# Nanobody designs against nicotinic acid mononucleotide adenyltransferase

The target was nicotinic acid mononucleotide adenyltransferase from the Bacteroidota/Chlorobiota group.

Target sequence, possibly a single domain: MIKSIVKFLLILFSGVIYSQSFTGNYFVGEQKVTITIEDNFYYIIYEDGNIKRLLQYEENTPENDQIWLEWQKVKQTTRQTGTLVFKQDYTGGIYTDYRTGQEFIIKKRD

Starting nanobody, numbered sequentially along the chain: DVQLVESGGGLVQPGGSLRLSCAASESIVSRYPMAWYRQGPGEQRELVAVITRLDDIYYADSVKGRFTISRDNAKNMVYLLMSNLRPEDTAVYYCNRIPRDPWGQGTQVTVSS

This is the structural model for those sequences.
């Protein structure tokens, strides 16, 4: 415990708390995904190469959750396909897949 | 502080119909994807239906063709019309803005002859 606390404090004083930005590598369940930004739009990239767009709700919540809606273009339409609810610091969250009804734990990967 | 109150459950015969209602204490129904879940005795909670802000609608395979989700944004209400009910539809039904605590108390649906 004490060694872990000291190690954590040294990381803080090394200049940057890498409190995680939204972008980066995650697990969704056991699947590795990458969240990235391109041309001012956020995307989630799944291991199978499927790419979906992410849009943030901008309203504050009492829990300070960060809520992102997953969208996919299917032929001529754009549909919301899931919801990602993150902790404020983006260390983890829950993904709900609308098509399967399954929920998956999100974990930051680094 | 958001509160969700489910109602409309009851005892019904197989093949019957019920309409569940979900009242929200704030104007959240137009702003969030809304969903119905159900939980049977000793079972995990199962996602039953979703309606998104753009009215994209999703159903669990077990209820497709029998259940209809809808909403009334002006009244801040979500509905689940259940038709051709089966004993396996017996559960406590919950509405939620996916996936958020807290949950309401739910409404019991019992399908029994």
């Amino acid at each position: 415990m004490i060694k872990s606390i000291v190690k954590f404090l040294l990381i803080l004083f090394s200049g940057v708390i890498y409190s995680q930005s939204f972008t980066g590598n995650y697990f969704v369940g056991e699947q590795k995904v990458t969240i990235t930004i391109e041309d001012n739009f956020y995307y989630i990239i799944y291991e199978d190469g499927n790419i979906k767009r992410l849009l943030q709700y901008e309203e504050n919540t009492p829990e300070n959750d960060q809520i992102w809606l997953e969208w996919q273009k299917v032929k001529q339409t754009t549909r919301q396909t899931g919801t990602l609810v993150f902790k404020q610091d983006y260390t983890g969250g829950i993904y709900t897949d609308y098509r399967t009804g399954q929920e998956f734990i999100i974990k930051k990967r680094d | 502080d958001v509160q969700l109150v489910e109602s409309g459950g009851g005892l019904v015969q197989p093949g019957g119909s019920l309409r569940l209602s979900c009242a929200a204490s704030e104007s959240i129904v137009s702003r969030y994807p809304m969903a119905w879940y159900r939980q049977g005795p000793g079972e995990q909670r199962e996602l039953v239906a979703v309606i998104t802000r753009l009215d994209d609608i999703y159903y669990a395979d077990s209820v497709k063709g029998r259940f209809t989700i809808s909403r009334d944004n002006a009244k801040n209400m979500v509905y689940l019309l259940m038709s051709n009910l089966r004993p396996e539809d017996t559960a406590v039904y919950y509405c939620n803005r996916i996936p958020r605590d807290p949950w309401g108390q739910g409404t019991q649906v019992t399908v029994s002859s």

All structures and effects described here came from prediction, and no binding was measured.

## Design 1: R31D + P99R

In the starting nanobody, the first reference, R31 of CDR1 formed a salt bridge with target E59 and a backbone hydrogen bond to target Y57. P99 of CDR3 rested on target V85. Mutating both gave a large predicted gain, and this design became the reference.

D31 kept the backbone bond, while R99 formed a salt bridge with target E103. That pairing may have outweighed the lost bridge and the contacts that binder T52 and I98 gave up, though the mutations were not separated here.

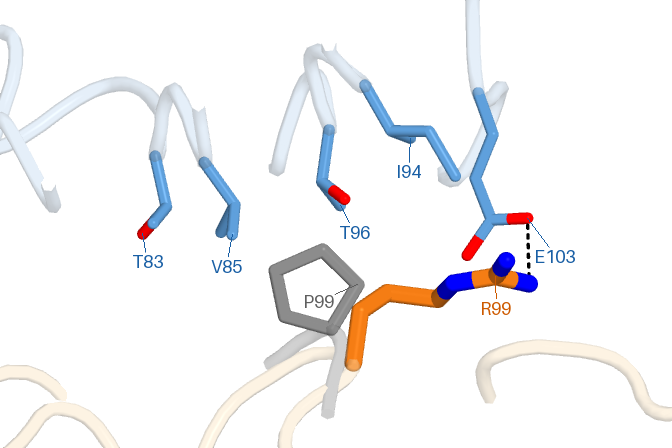
P99R near target V85, I94 and E103, with the old side chain gray, the new one orange and target residues blue. Throughout, dashed lines are the polar contacts of just the one model drawn; the discussion ignores those that don't recur across predictions.

## Design 2: D56E

Binder D56 in CDR2 lay against target R79, formed a salt bridge with it and hydrogen-bonded to the backbone of target Q80. Glutamate was predicted to be damaging. It kept the packing and hydrogen bond but lost the bridge, perhaps because the longer chain misplaced the charge.

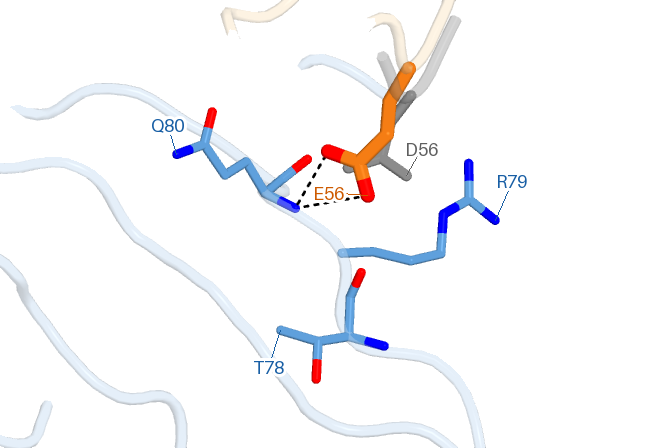
D56E beside target T78, R79 and Q80.

## Design 3: D56G

Glycine removed the binder side chain that paired with target R79. The predicted loss was large, and no reliable binding mode emerged. The nanobody may have needed a side chain here to engage this target strand.

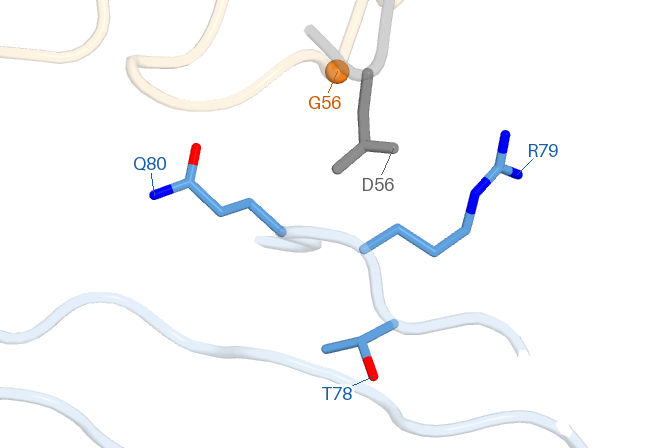
D56G with target T78, R79 and Q80.

## Design 4: Y58L

Y58 in CDR2 packed against target R79, Y98 and R99 and hydrogen-bonded to the target Q80 backbone. Leucine was predicted to be severely damaging. The complex became uncertain, plausibly because leucine offers neither a broad ring nor a hydroxyl.

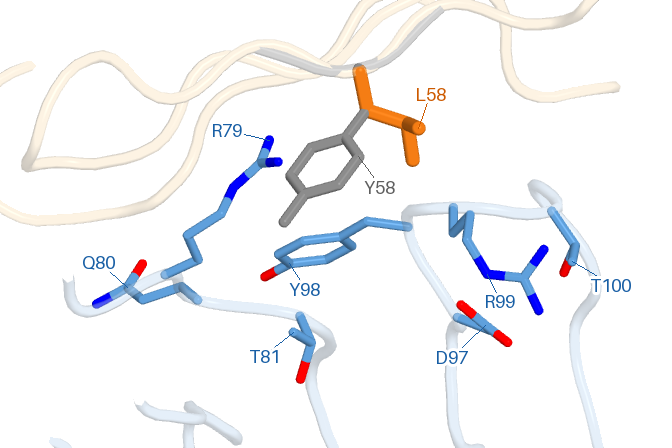
Y58L overlaid on the reference pose, near target R79, Q80, Y98 and R99.

## Design 5: P33S + D56I

P33 in CDR1 only grazed target L69, Q80, T83 and Y98, while binder D56 engaged target R79 and Q80. This pair brought a large predicted loss, with no dependable pose. Isoleucine's side chain cannot hydrogen-bond, which may have mattered, but serine could also have contributed.

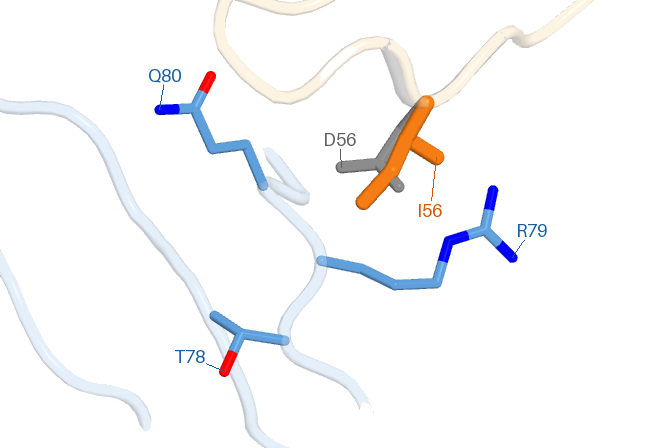
D56I placed on the reference pose, beside target T78, R79 and Q80.

## Design 6: P33K + D56N

Lysine replaced the binder's lightly touching P33, and asparagine replaced D56, the partner of target R79. The combination was predicted to be very damaging, and the nanobody had no settled placement. Lysine may have crowded the interface, or the short amide may have been a poor substitute for the acid.

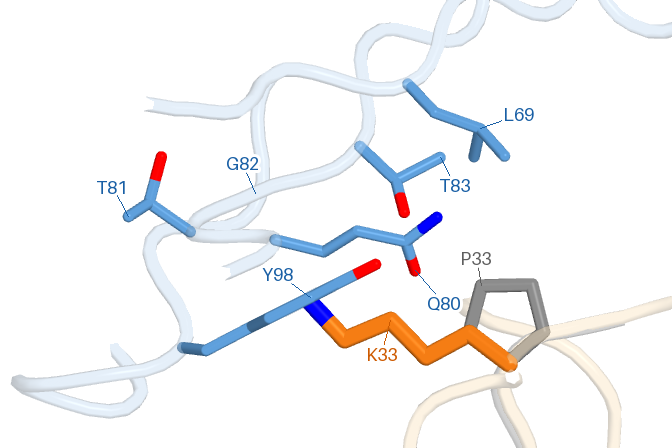
P33K overlaid on the reference pose, near target L69, Q80, T83 and Y98.

## Design 7: I98R + R99F

In CDR3, I98 packed against target T83 and T96, and R99 paired with target E103. A large predicted loss followed their mutation. No trustworthy complex formed, possibly because a charge entered a packing site just as the neighboring salt bridge was removed.

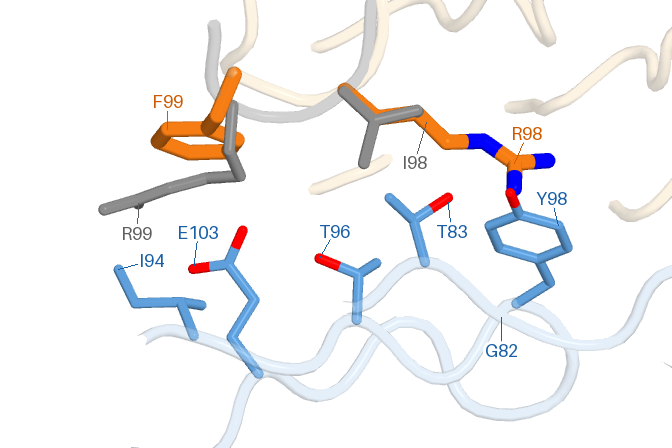
I98R + R99F on the reference pose, with target T83, T96 and E103.

## Design 8: P33E + D56Q

The binder still had P33 brushing target Q80 and its neighbors, and D56 bridging to target R79. Glutamate and glutamine together were predicted to be advantageous, and the design became the reference.

E33 hydrogen-bonded to target Q80. Q56 stayed against target R79 and bonded to the backbones of target T78 and Q80. Binder T52 regained its bond to target Q80, and binder I98 its packing on target Y98. This polar network apparently made the salt bridge dispensable, although neither mutation could be credited alone.

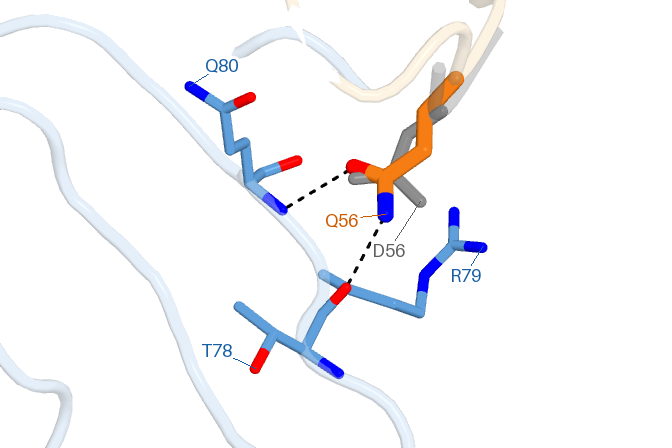
D56Q alongside target T78, R79 and Q80.

## Design 9: I98Q + R100F

Binder I98 now touched target T83, T96 and Y98, and binder R100 leaned on target I67. These CDR3 mutations produced a large predicted loss and an unresolved pose. Glutamine may have packed poorly, or the loop may have missed the arginine's charge.

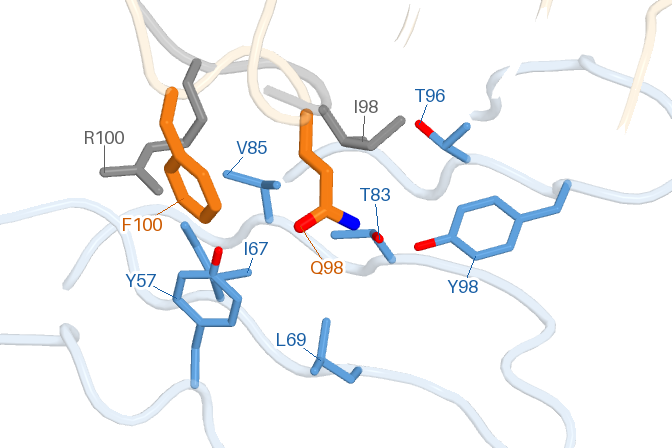
I98Q + R100F on the reference pose, near target I67, T83, T96 and Y98.

## Design 10: Y32V + R99F

Y32 in CDR1 packed against target Y57 and E59, while binder R99 lay on target I94 and bridged to target E103. The mutations were predicted to be strongly damaging. V32 reached only target Y57, F99 found no stable partner, and binder L54 left target T78. The lost salt bridge and the smaller side chain at 32 could both have contributed.

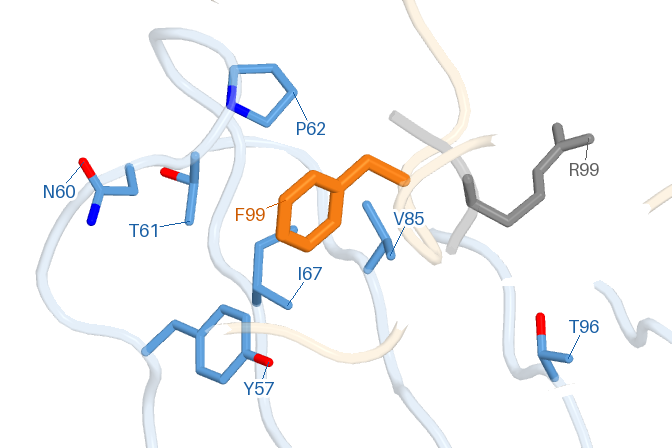
R99F with target Y57, I67, V85 and T96.

## Design 11: I98N

Asparagine alone replaced binder I98, which sat against target T83, T96 and Y98. The result was a large predicted loss without a credible pose. This suggested that the threonine methyl groups and tyrosine ring there favored a nonpolar partner.

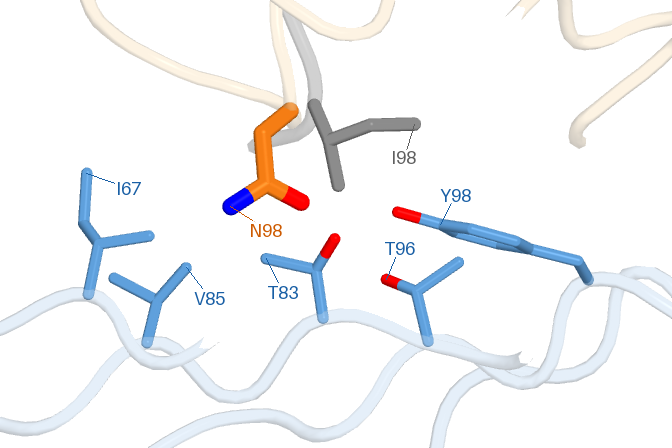
I98N overlaid on the reference pose, near target T83, T96 and Y98.

## Design 12: E33P + Y58F

Binder E33 hydrogen-bonded to target Q80. Binder Y58 bonded to target R79 and the Q80 backbone, and packed on target Y98 and R99. Mutating both was predicted to be highly damaging, leaving the binding mode in doubt. Proline at 33 had supported a pose earlier, so suspicion fell on the missing tyrosine hydroxyl, but this was not isolated.

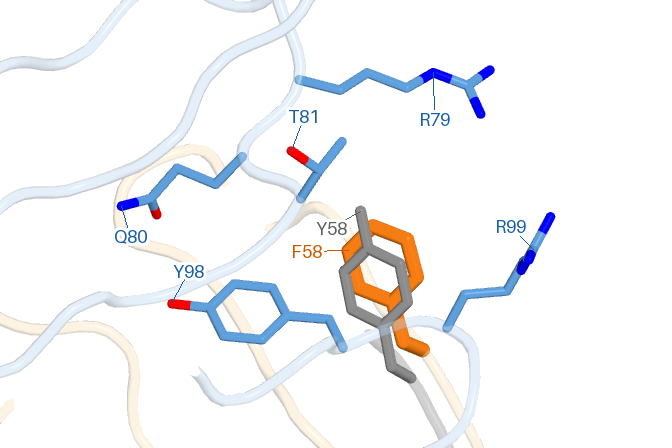
Y58F near target R79, Q80, Y98 and R99.

## Design 13: I98E + R100S

This design changed binder I98, on target T83, T96 and Y98, and binder R100, on target I67. The predicted loss was large, and no convincing pose was found. Glutamate probably suited the packing site poorly, while serine may have been too short to replace arginine.

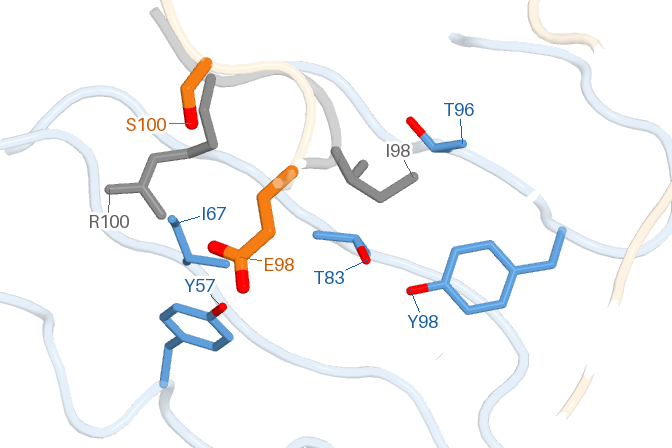
I98E + R100S on the reference pose, with target I67, T83, T96 and Y98.

## Design 14: Y32M + R53E

Binder Y32 contacted target Y57 and E59, whereas R53 in CDR2 only skimmed target Y57, L69 and Q80. The pair was predicted to be damaging. M32 retained only target Y57, E53 grazed target W71 and Q80, and binder L54 shifted from target T78 to W71. Losing the ring or adding an acid near target E59 might have been responsible.

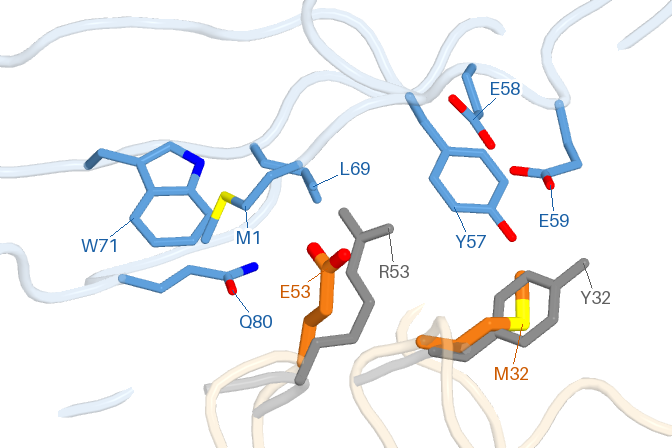
Y32M + R53E near target Y57, E59, W71 and Q80.

## Design 15: R99P

The original proline returned in place of binder R99, which touched target I94 and paired with target E103. This reversion gave a large predicted loss. P99 packed on target V85 and I94 but could not form the salt bridge. Binder T52, L54 and I98 also lost contacts, though binder R53 gained target Y57. The result pointed to arginine as an important part of design 1's gain.

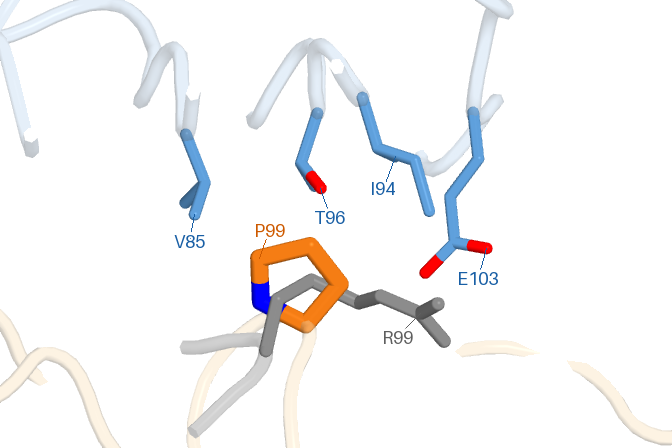
R99P beside target V85, I94 and E103.

## Design 16: R53Y + Y58L

Binder R53 made glancing contact with target Y57, L69 and Q80, and binder Y58 engaged target R79, Q80, Y98 and R99. The mutations were predicted to be severely damaging, with no reliable placement. Y58L had done this alone in design 4, so little could be inferred about R53Y.

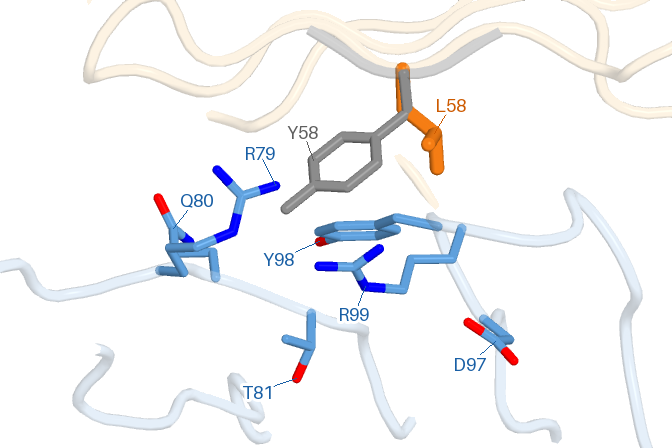
Y58L laid on the reference pose, with target R79, Q80, Y98 and R99.

## Design 17: D31V + L54N

Binder D31 had no persistent target contact in this reference, and L54 in CDR2 packed against target T78 and Q80. Their mutation led to a predicted loss. V31 made a backbone bond to target Y57, and binder R53 and Y58 added packing, but N54 only brushed target W71 and Q80. The loss of leucine's packing may have outweighed those additions.

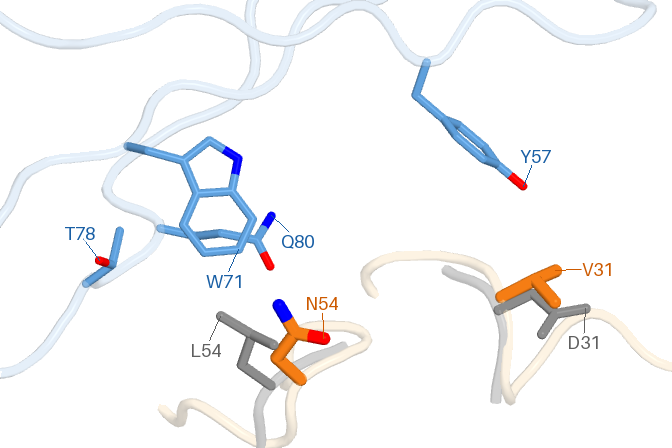
D31V + L54N near target Y57, W71, T78 and Q80.

## Design 18: Y59D

Y59, at the end of CDR2, scarcely reached target R99. Aspartate gave a predicted gain and was carried forward.

D59 itself only grazed target Y98 and R99. However, framework D61 now packed on target T100 and made a backbone-to-backbone hydrogen bond with it, and framework K64 bonded to the target R99 backbone. Binder T52 lost its bond to target Q80, and binder L54 left target T78. The benefit seemed indirect, with the smaller residue perhaps letting the framework approach this target loop.

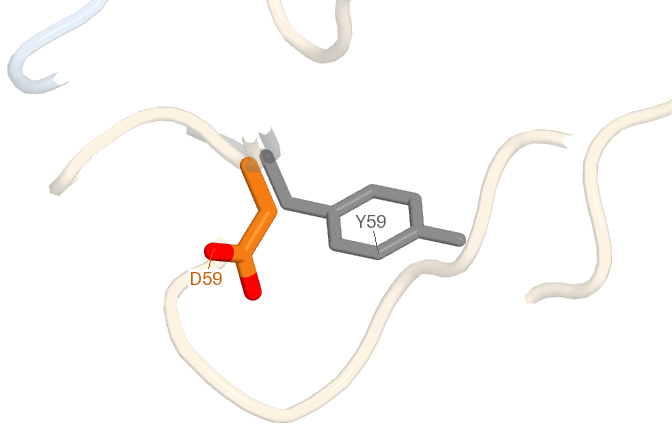
Close-up of Y59D, with no target residue near enough to be drawn.

## What the predictions favored

Design 18 was the best overall. It carried R31D + P33E + D56Q + Y59D + P99R, with a confidently modelled interface and a large predicted gain over the start.

Final sequence: DVQLVESGGGLVQPGGSLRLSCAASESIVSDYEMAWYRQGPGEQRELVAVITRLDQIYDADSVKGRFTISRDNAKNMVYLLMSNLRPEDTAVYYCNRIRRDPWGQGTQVTVSS

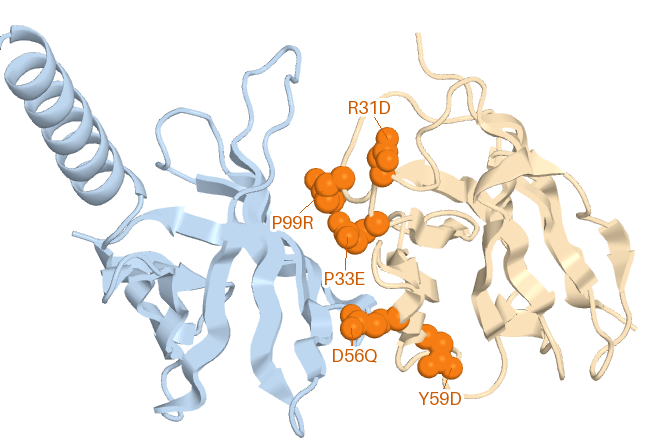
The final complex, with the target pale blue, the binder pale orange and side chains that differ from the start as orange spheres.

The predictions favored three main features in the binder: tyrosine at 58, packing on target Y98 and R99 and hydrogen-bonding to target R79 and Q80; nonpolar isoleucine at 98, against target T83 and T96; and arginine at 99, reaching target E103. Single mutations at each gave large predicted losses.

Around target T78 to Q80, hydrogen-bonding side chains were favored, with binder E33 and Q56 supported as a pair. Aspartate at binder 59 accompanied framework contacts with target R99 and T100. Keeping binder Y32, L54 and R100 also looked preferable, though they were only changed in combinations.

The changes to avoid were glycine at binder 56, leucine at 58, polar or charged residues at 98, and proline or phenylalanine in place of arginine at 99.